# Designing a nanobody against YjbQ

The surface this nanobody covers is a patch of beta strands and neighbouring loops on the secondary thiamine-phosphate synthase enzyme YjbQ from an Omnitrophica bacterium. All structures and outcomes here are computed predictions, and none has been tested by experiment.

Target sequence: MHRIKVKTHKRDEIIDLTRDLQAWLNEEDARSGILVVYSPHTTAAISVNENYDPDVKSDMLCFLKGLVPQNSGFAHAEGNSDSHIKGGLFNFSQTFIVEDGRLMLGQWQGIYFMEFDGPRSREVWVKFIADG

Starting nanobody: QVQLVESGGGLVQVGGSLRLSCVVSGSTFSNNIVGWYRQAPGKRREMVADIWYDGDTLYAGSVKGRFTISRDNAKKTSYLQMNNVKPEDTGVYYCRLDGSYDYWGQGTQVTVSS

Here is the predicted structure of the unmutated complex.
Amino acid sequence: MHRIKVKTHKRDEIIDLTRDLQAWLNEEDARSGILVVYSPHTTAAISVNENYDPDVKSDMLCFLKGLVPQNSGFAHAEGNSDSHIKGGLFNFSQTFIVEDGRLMLGQWQGIYFMEFDGPRSREVWVKFIADG
Amino acid sequence: QVQLVESGGGLVQVGGSLRLSCVVSGSTFSNNIVGWYRQAPGKRREMVADIWYDGDTLYAGSVKGRFTISRDNAKKTSYLQMNNVKPEDTGVYYCRLDGSYDYWGQGTQVTVSS
């Protein structure tokens, strides 16, 4: 298992992991198999979405802020129930196909870390499982 | 159980220095990210500084260059050195241990006076 450090600077933020994941696969000489990408955080998530138009990310964050407002009368003492809910609406784990040393993504797909409770020091855990 | 105990808070004059400590028991500590947060009256808790198990750090913009977070894994302790303090640094400071569960200390009061 390898740990990727993610530093976030805003409460809600989307960070593209794709380049870092591909770089790690290259370092490991990972040719064919499955890459597991896991967020061990209850207030963050892993997602796949468009990596071309930056407005897609802005629109997602804007919509989620409206869907789960921070000041919604939640009982949790930390005051971050909105972050827990948003994290829970997404996946904390994603799996990807690796062929010929490359992440097999659609032309417009990026692999994203979704921060909902930043700024924070975060981790993403990655594991490559080679074909048998 | 996991316990976090903050100490070192108190009254400090503007421009002065203060060192906070957080002692952790009931946890491995060495595999966790340690954070310091603060809460002013009527406001949410906000992140001040984080430190990774290997010593890498992250600071809030408002304290960068003035505060230093550190850790001693053998003593299961984190420190927050607060230099050149300002009135806006007043609040309750909480230690956080980030892991499978989020653990918080009771907090220690820091009051900056002119």

Residues are numbered sequentially along each chain, without an antibody numbering scheme. Each mutant is made from the working design, meaning the best so far, and compared with it. The starting nanobody cannot be placed on the target with confidence.

1. Does changing the binder's Asp54 to Phe, in CDR2, hurt or help binding? It is predicted to hurt. A small acidic side chain becomes a large hydrophobic ring, but neither version docks reliably, so no particular contact explains the drop. Asp54 stays.

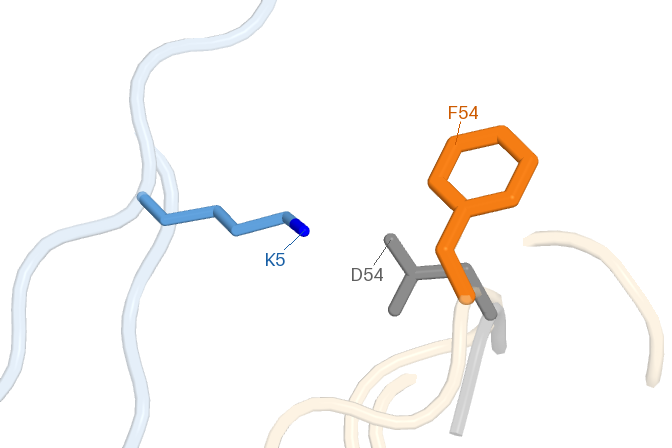
Asp54 to Phe, with the old side chain in gray, the new one in orange and the target's Lys5 in blue. These views use one predicted model apiece and draw its polar contacts as dashes; the description keeps to bonds found in a majority of the models.

2. Is it true that Asp102 to Ser, in the binder's CDR3, would leave binding unaffected? Yes, predicted binding is essentially unaffected. The substitution removes a negative charge while keeping the position small and polar. The binder's placement remains uncertain, and the working design is unchanged.

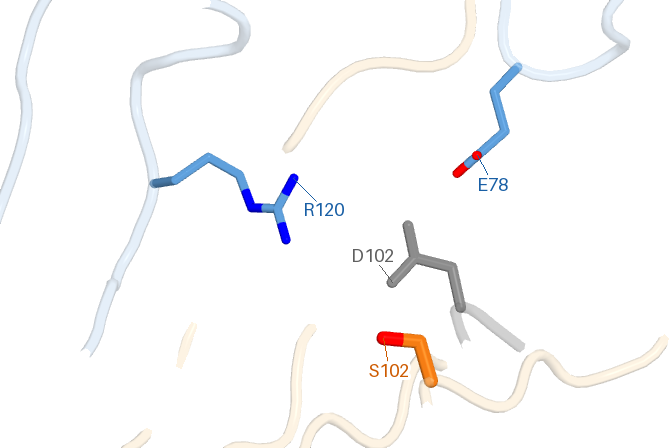
Asp102 to Ser, shown with the target's Glu78 and Arg120.

3. Should Ile33 to Arg, in CDR1, be a priority when choosing which binders to make? No, predicted binding falls. A compact hydrophobic side chain becomes long and positively charged. Without a trustworthy pose for either version the cause is unclear, and Ile33 is retained.

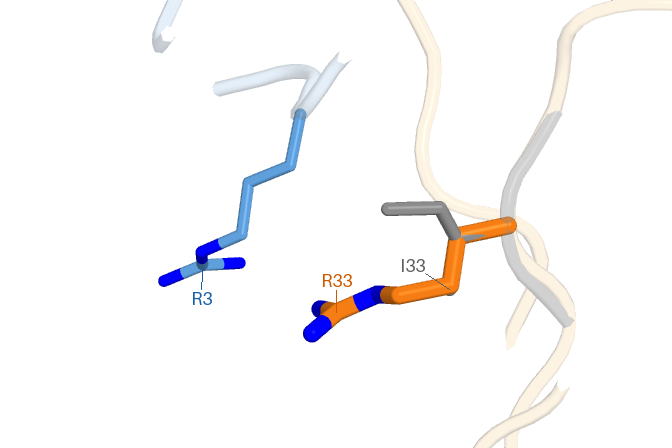
Ile33 to Arg, with the old binder laid onto the new pose and the target's Arg3 drawn.

4. Does the binder's Asp54 to Ala hurt or help? It hurts modelled binding and is set aside. There are still no dependable contacts to read. However, both a small and a large nonpolar replacement now do worse, which suggests that losing the carboxylate matters more than the size of its replacement.

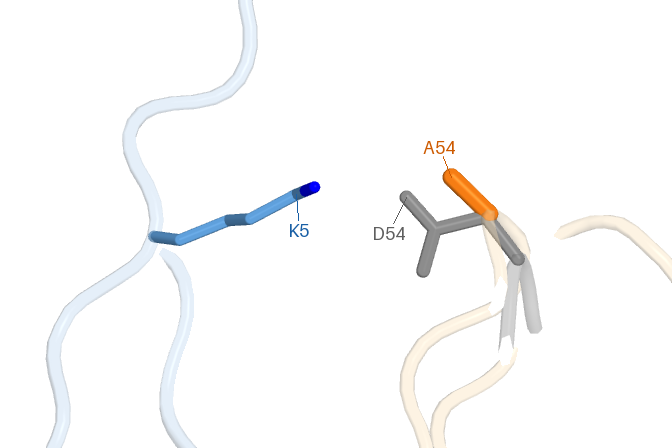
Asp54 to Ala, shown with the target's Lys5.

5. Would Leu58 to Pro, in the binder's CDR2, leave binding as it is? No, binding is expected to drop. Proline restricts the backbone and lacks an amide hydrogen, so it may disturb the local structure, although the poses are too uncertain to confirm this. Leu58 stays.

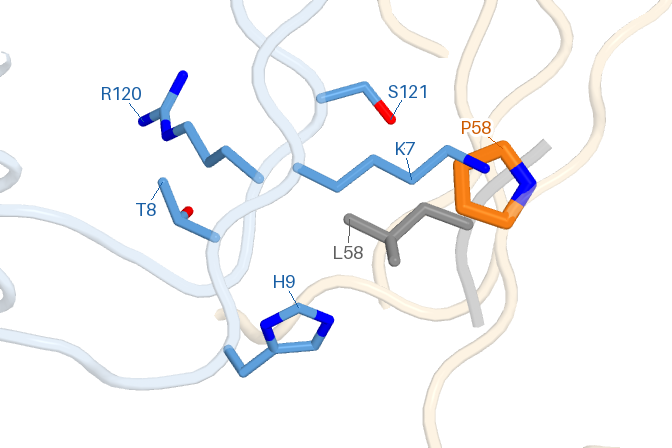
Leu58 to Pro, shown with the target's Lys7, Thr8, His9, Arg120 and Ser121.

6. Is the binder's Ile33 to Tyr worth prioritizing? No, computed binding falls, so Ile33 remains. Neither version settles into a convincing pose. Tyrosine and arginine are both larger and more polar than isoleucine, so this position may prefer a compact hydrophobic residue.

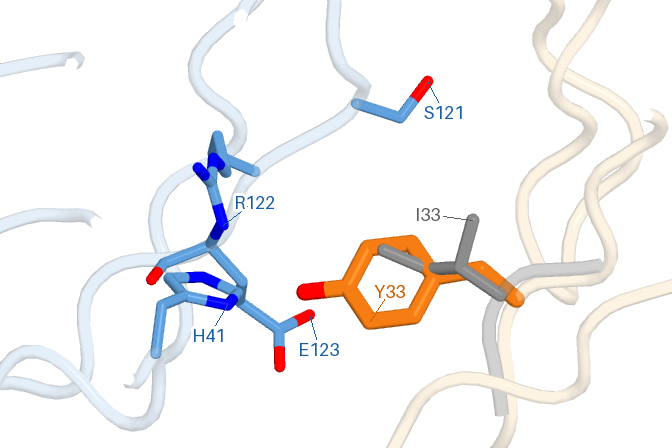
Ile33 to Tyr, shown with the target's His41, Ser121, Arg122 and Glu123.

7. Does Asp98 to Gly, in the binder's CDR3, hurt or help? Neither, according to the prediction. Removing the acidic side chain and freeing the backbone leaves the docking unresolved, so this says little about what Asp98 could do in a well-seated binder. The substitution is not kept.

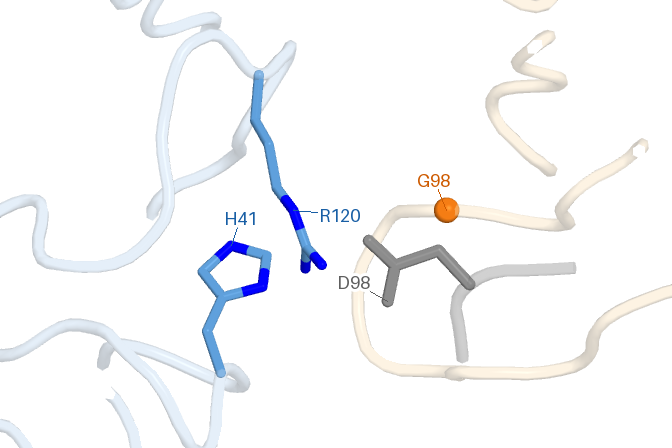
Asp98 to Gly, shown with the target's His41 and Arg120.

8. Is it true that Tyr53 to Trp, in the binder's CDR2, would make no difference? No, predicted binding rises. Where the tyrosine version has no reliable placement, the binder now adopts a defined pose, with Trp53 lying against the target's Arg3, Lys5 and Glu123. The broad indole ring plausibly suits these strand residues because it can cover their aliphatic stems and interact favorably with positive charges. This mutant becomes the working design.

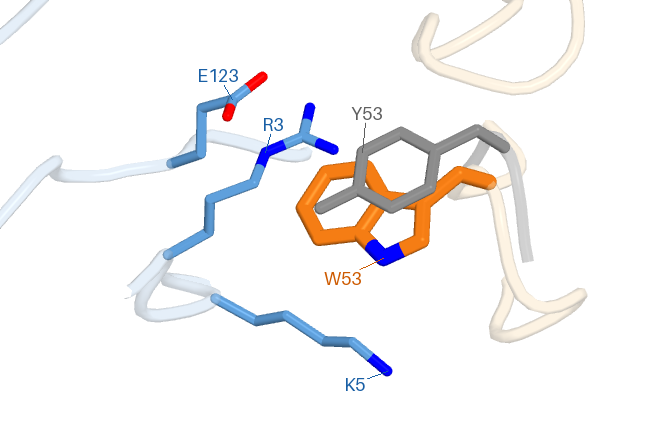
Tyr53 to Trp, shown with the target's Arg3, Lys5 and Glu123.

9. Should a binder combining Asp50 to Leu and Asp54 to Tyr, both in CDR2, be prioritized? No, predicted binding falls sharply. In the working design, Asp50 rests against the target's Ser121 and hydrogen bonds to both its side chain and its backbone, while Asp54 forms a salt bridge with the target's Lys5. The mutant no longer docks convincingly. Leucine cannot supply those hydrogen bonds and tyrosine cannot supply the charge, but the loss cannot be apportioned between them. Both aspartates stay.

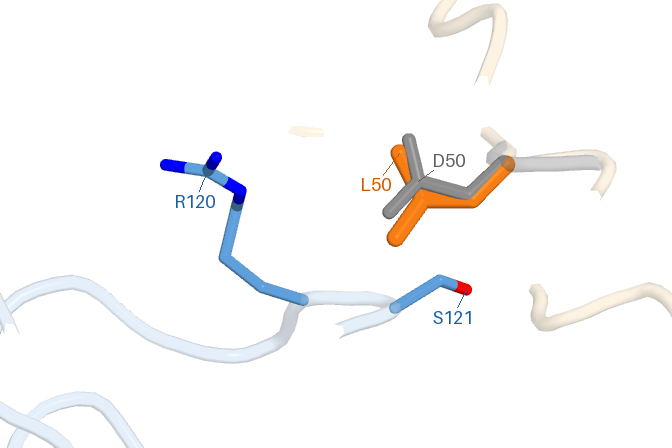
Asp50 to Leu, with the mutant laid onto the earlier design's pose and the target's Arg120 and Ser121 drawn.

10. Does Trp52 to Phe, in the binder's CDR2, hurt or help? It helps predicted binding greatly. Trp52 touches the target's Lys5, Val6, Lys7 and Ser121 and hydrogen bonds to the backbone of Arg122. Phe52 gives up that bond and the Val6 contact but keeps the rest. Meanwhile, the binder's CDR3 gains a hydrogen bond from the Gly99 backbone to the target's His41, and Ser100 comes to rest on the target's Trp125. The smaller ring may let the whole binder sit better, outweighing the local losses. Phe52 joins Trp53 in the working design.

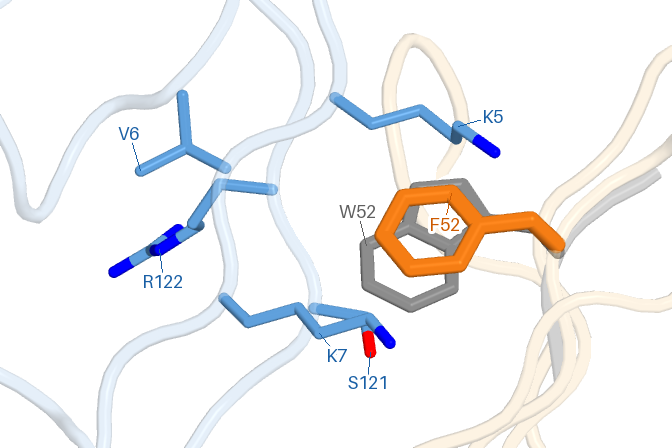
Trp52 to Phe, shown with the target's Lys5, Val6, Lys7, Ser121 and Arg122.

11. Would the binder's Leu58 to Phe leave binding unaffected? Yes, modelled binding is about the same. Leucine contacts the target's Lys7 and Arg120, and phenylalanine also reaches Thr8, His9 and Ser121. However, the hydrogen bond between the binder's Gly99 and the target's His41 disappears, perhaps cancelling the value of the wider packing. The working design does not change.

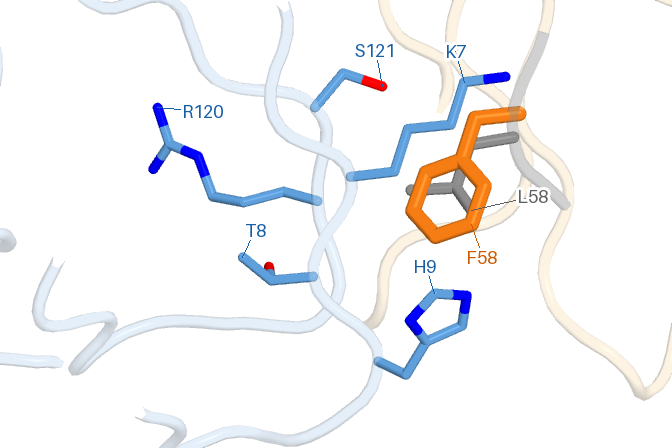
Leu58 to Phe, shown with the target's Lys7, Thr8, His9, Arg120 and Ser121.

12. With Phe52 in place, does returning the binder's Trp53 to Tyr deserve priority? No, predicted binding falls steeply. Tyrosine keeps the contact with the target's Arg3 but loses Lys5 and Glu123. CDR3 also loses its contacts with the target's His41 and Trp125. The binder's Asp102 no longer sits near the target's like-charged Glu78, but any relief is evidently too small to compensate. The larger ring appears to support the wider interface, and Trp53 stays.

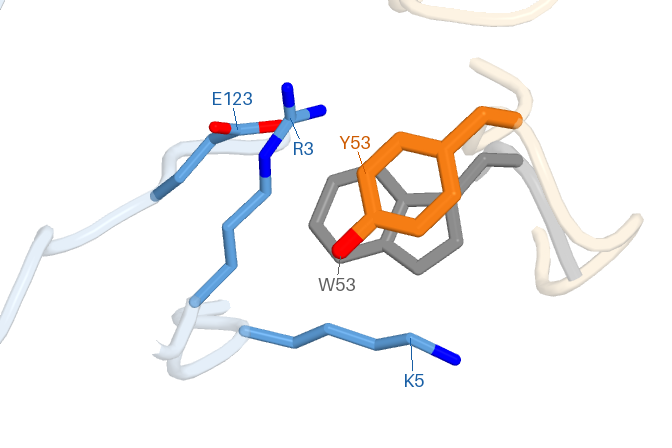
Trp53 to Tyr, shown with the target's Arg3, Lys5 and Glu123.

13. Does Asp56 to Asn, in the binder's CDR2, hurt or help? It is predicted to hurt. Asp56 forms salt bridges with the target's Lys5 and Lys7, whereas asparagine only hydrogen bonds to Lys7. The binder also loses the salt bridge from its Arg96 to the target's Glu78 and the bond from its Gly99 to the target's His41. Since the two side chains are nearly the same shape, the missing charge is the likely cause. Asp56 is retained.

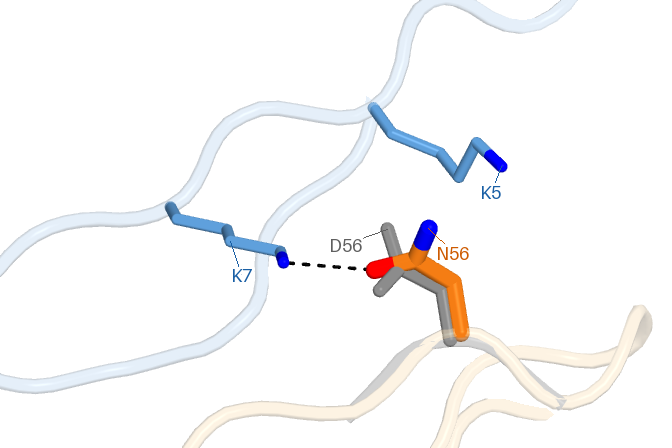
Asp56 to Asn, shown with the target's Lys5 and Lys7.

14. Is it true that pairing Asn31 to Asp, in the binder's CDR1, with Leu58 to Phe would leave binding unaffected? No, binding is expected to rise. Residue 31 hydrogen bonds through its backbone to the target's Arg3 both before and after. Phe58 again adds the target's Thr8, His9 and Ser121 to its contacts, this time without costing the Gly99 hydrogen bond. Because Phe58 alone makes little difference, the gain points to Asp31, at least alongside Phe58. Attraction to the nearby Arg3 is a plausible reason, though no new salt bridge appears. Both substitutions enter the working design.

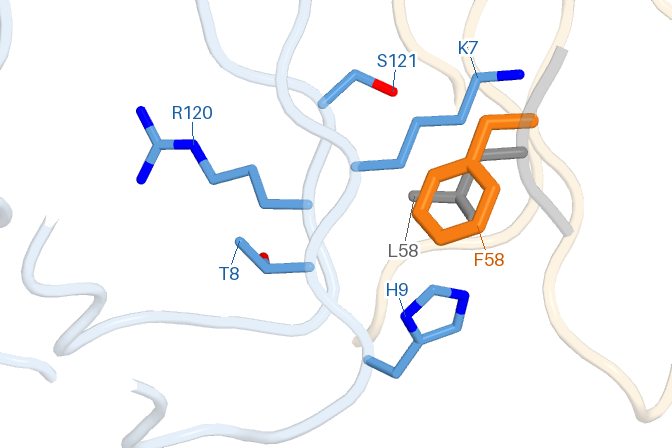
Leu58 to Phe in the double mutant, shown with the target's Lys7, Thr8, His9, Arg120 and Ser121.

15. Should the binder's Trp53 to Ile be prioritized? No, computed binding is far weaker. Isoleucine only grazes the target's Arg3 and Glu123 and misses Lys5, all of which tryptophan covers. The binder's Asp31 loses its backbone bond to Arg3, and its Ser100 leaves the target's Trp125. Taken with the tyrosine result, this suggests that the position needs a broad ring, and that being hydrophobic or aromatic is not enough. Trp53 remains.

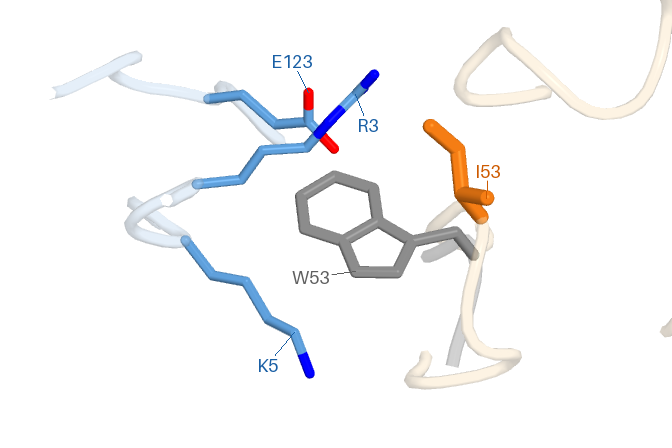
Trp53 to Ile, shown with the target's Arg3, Lys5 and Glu123.

16. Does the binder's Asp56 to Gln hurt or help? It hurts predicted binding badly. The salt bridges to the target's Lys5 and Lys7 give way to a hydrogen bond with Lys5, and the binder shifts. Its Phe52 and the backbone of its Thr57 both let go of Lys7, and its framework Met47 parts from the target's Pro119. Both amides tried here lack the charge, and glutamine's extra length may explain the greater disruption. Asp56 stays.

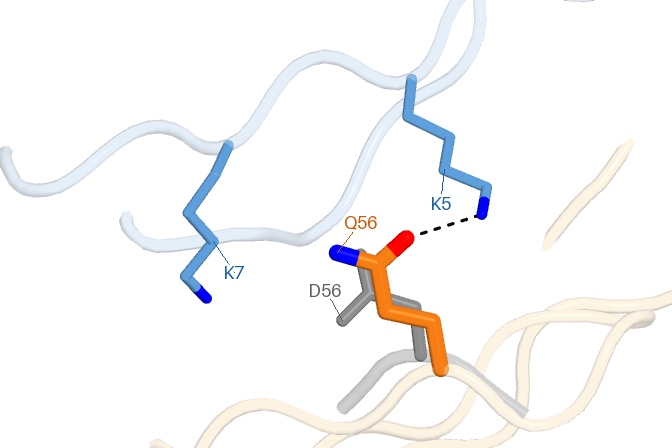
Asp56 to Gln, shown with the target's Lys5 and Lys7.

17. Would the binder's Phe58 to Asp leave binding unchanged? No, modelled binding drops. Aspartate still touches the target's Lys7 and makes a hydrogen bond to His9, but it loses the ring's packing against Thr8, His9, Arg120 and Ser121. Leucine and phenylalanine perform similarly when compared directly, so nonpolar packing seems more useful here than a negative charge, despite the basic neighbours. Phe58 is kept.

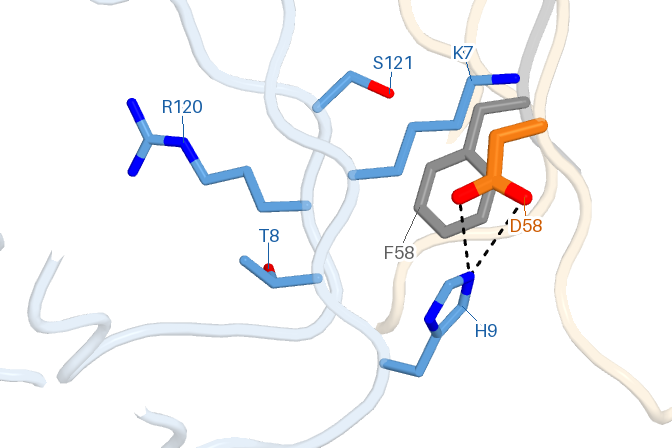
Phe58 to Asp, shown with the target's Lys7, Thr8, His9, Arg120 and Ser121.

The best design overall is mutant 14, which carries Asn31 to Asp, Trp52 to Phe, Tyr53 to Trp and Leu58 to Phe. It is predicted to bind far better than the starting nanobody, and its interface is modelled with confidence.

Final nanobody: QVQLVESGGGLVQVGGSLRLSCVVSGSTFSDNIVGWYRQAPGKRREMVADIFWDGDTFYAGSVKGRFTISRDNAKKTSYLQMNNVKPEDTGVYYCRLDGSYDYWGQGTQVTVSS

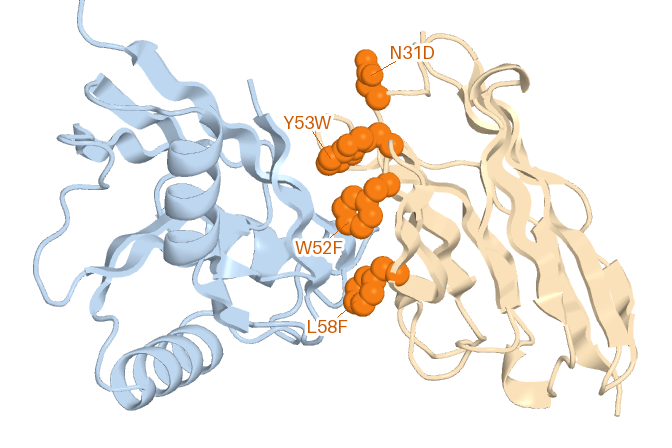
The whole final complex, with the target in pale blue, the binder in pale orange and the side chains that differ from the start as orange spheres.

Against this target, the predictions favor a CDR2 that combines aromatic rings with acidic side chains. They favor tryptophan at binder position 53, spanning the target's Arg3, Lys5 and Glu123, and the smaller phenylalanine at 52, against Lys5, Lys7 and Ser121. Aspartates at binder positions 54 and 56 pair with the target's lysines. The binder's Asp50 hydrogen bonds to the target's Ser121, although it is never tested alone. Position 58 suits a hydrophobic side chain, aspartate at 31 is favored alongside Phe58, and isoleucine is the best of the residues tried at 33.

Around this core, the binder's Arg96 and Asp98 form salt bridges with the target's Glu78 and Arg120 respectively, while its Gly99 and Ser100 reach the target's His41 and Trp125. These last contacts come and go with changes in CDR2, so a substitution is best judged across the whole interface. The predictions argue against a smaller side chain at 53, tryptophan at 52, neutral replacements at 54 or 56, arginine or tyrosine at 33, and proline or aspartate at 58.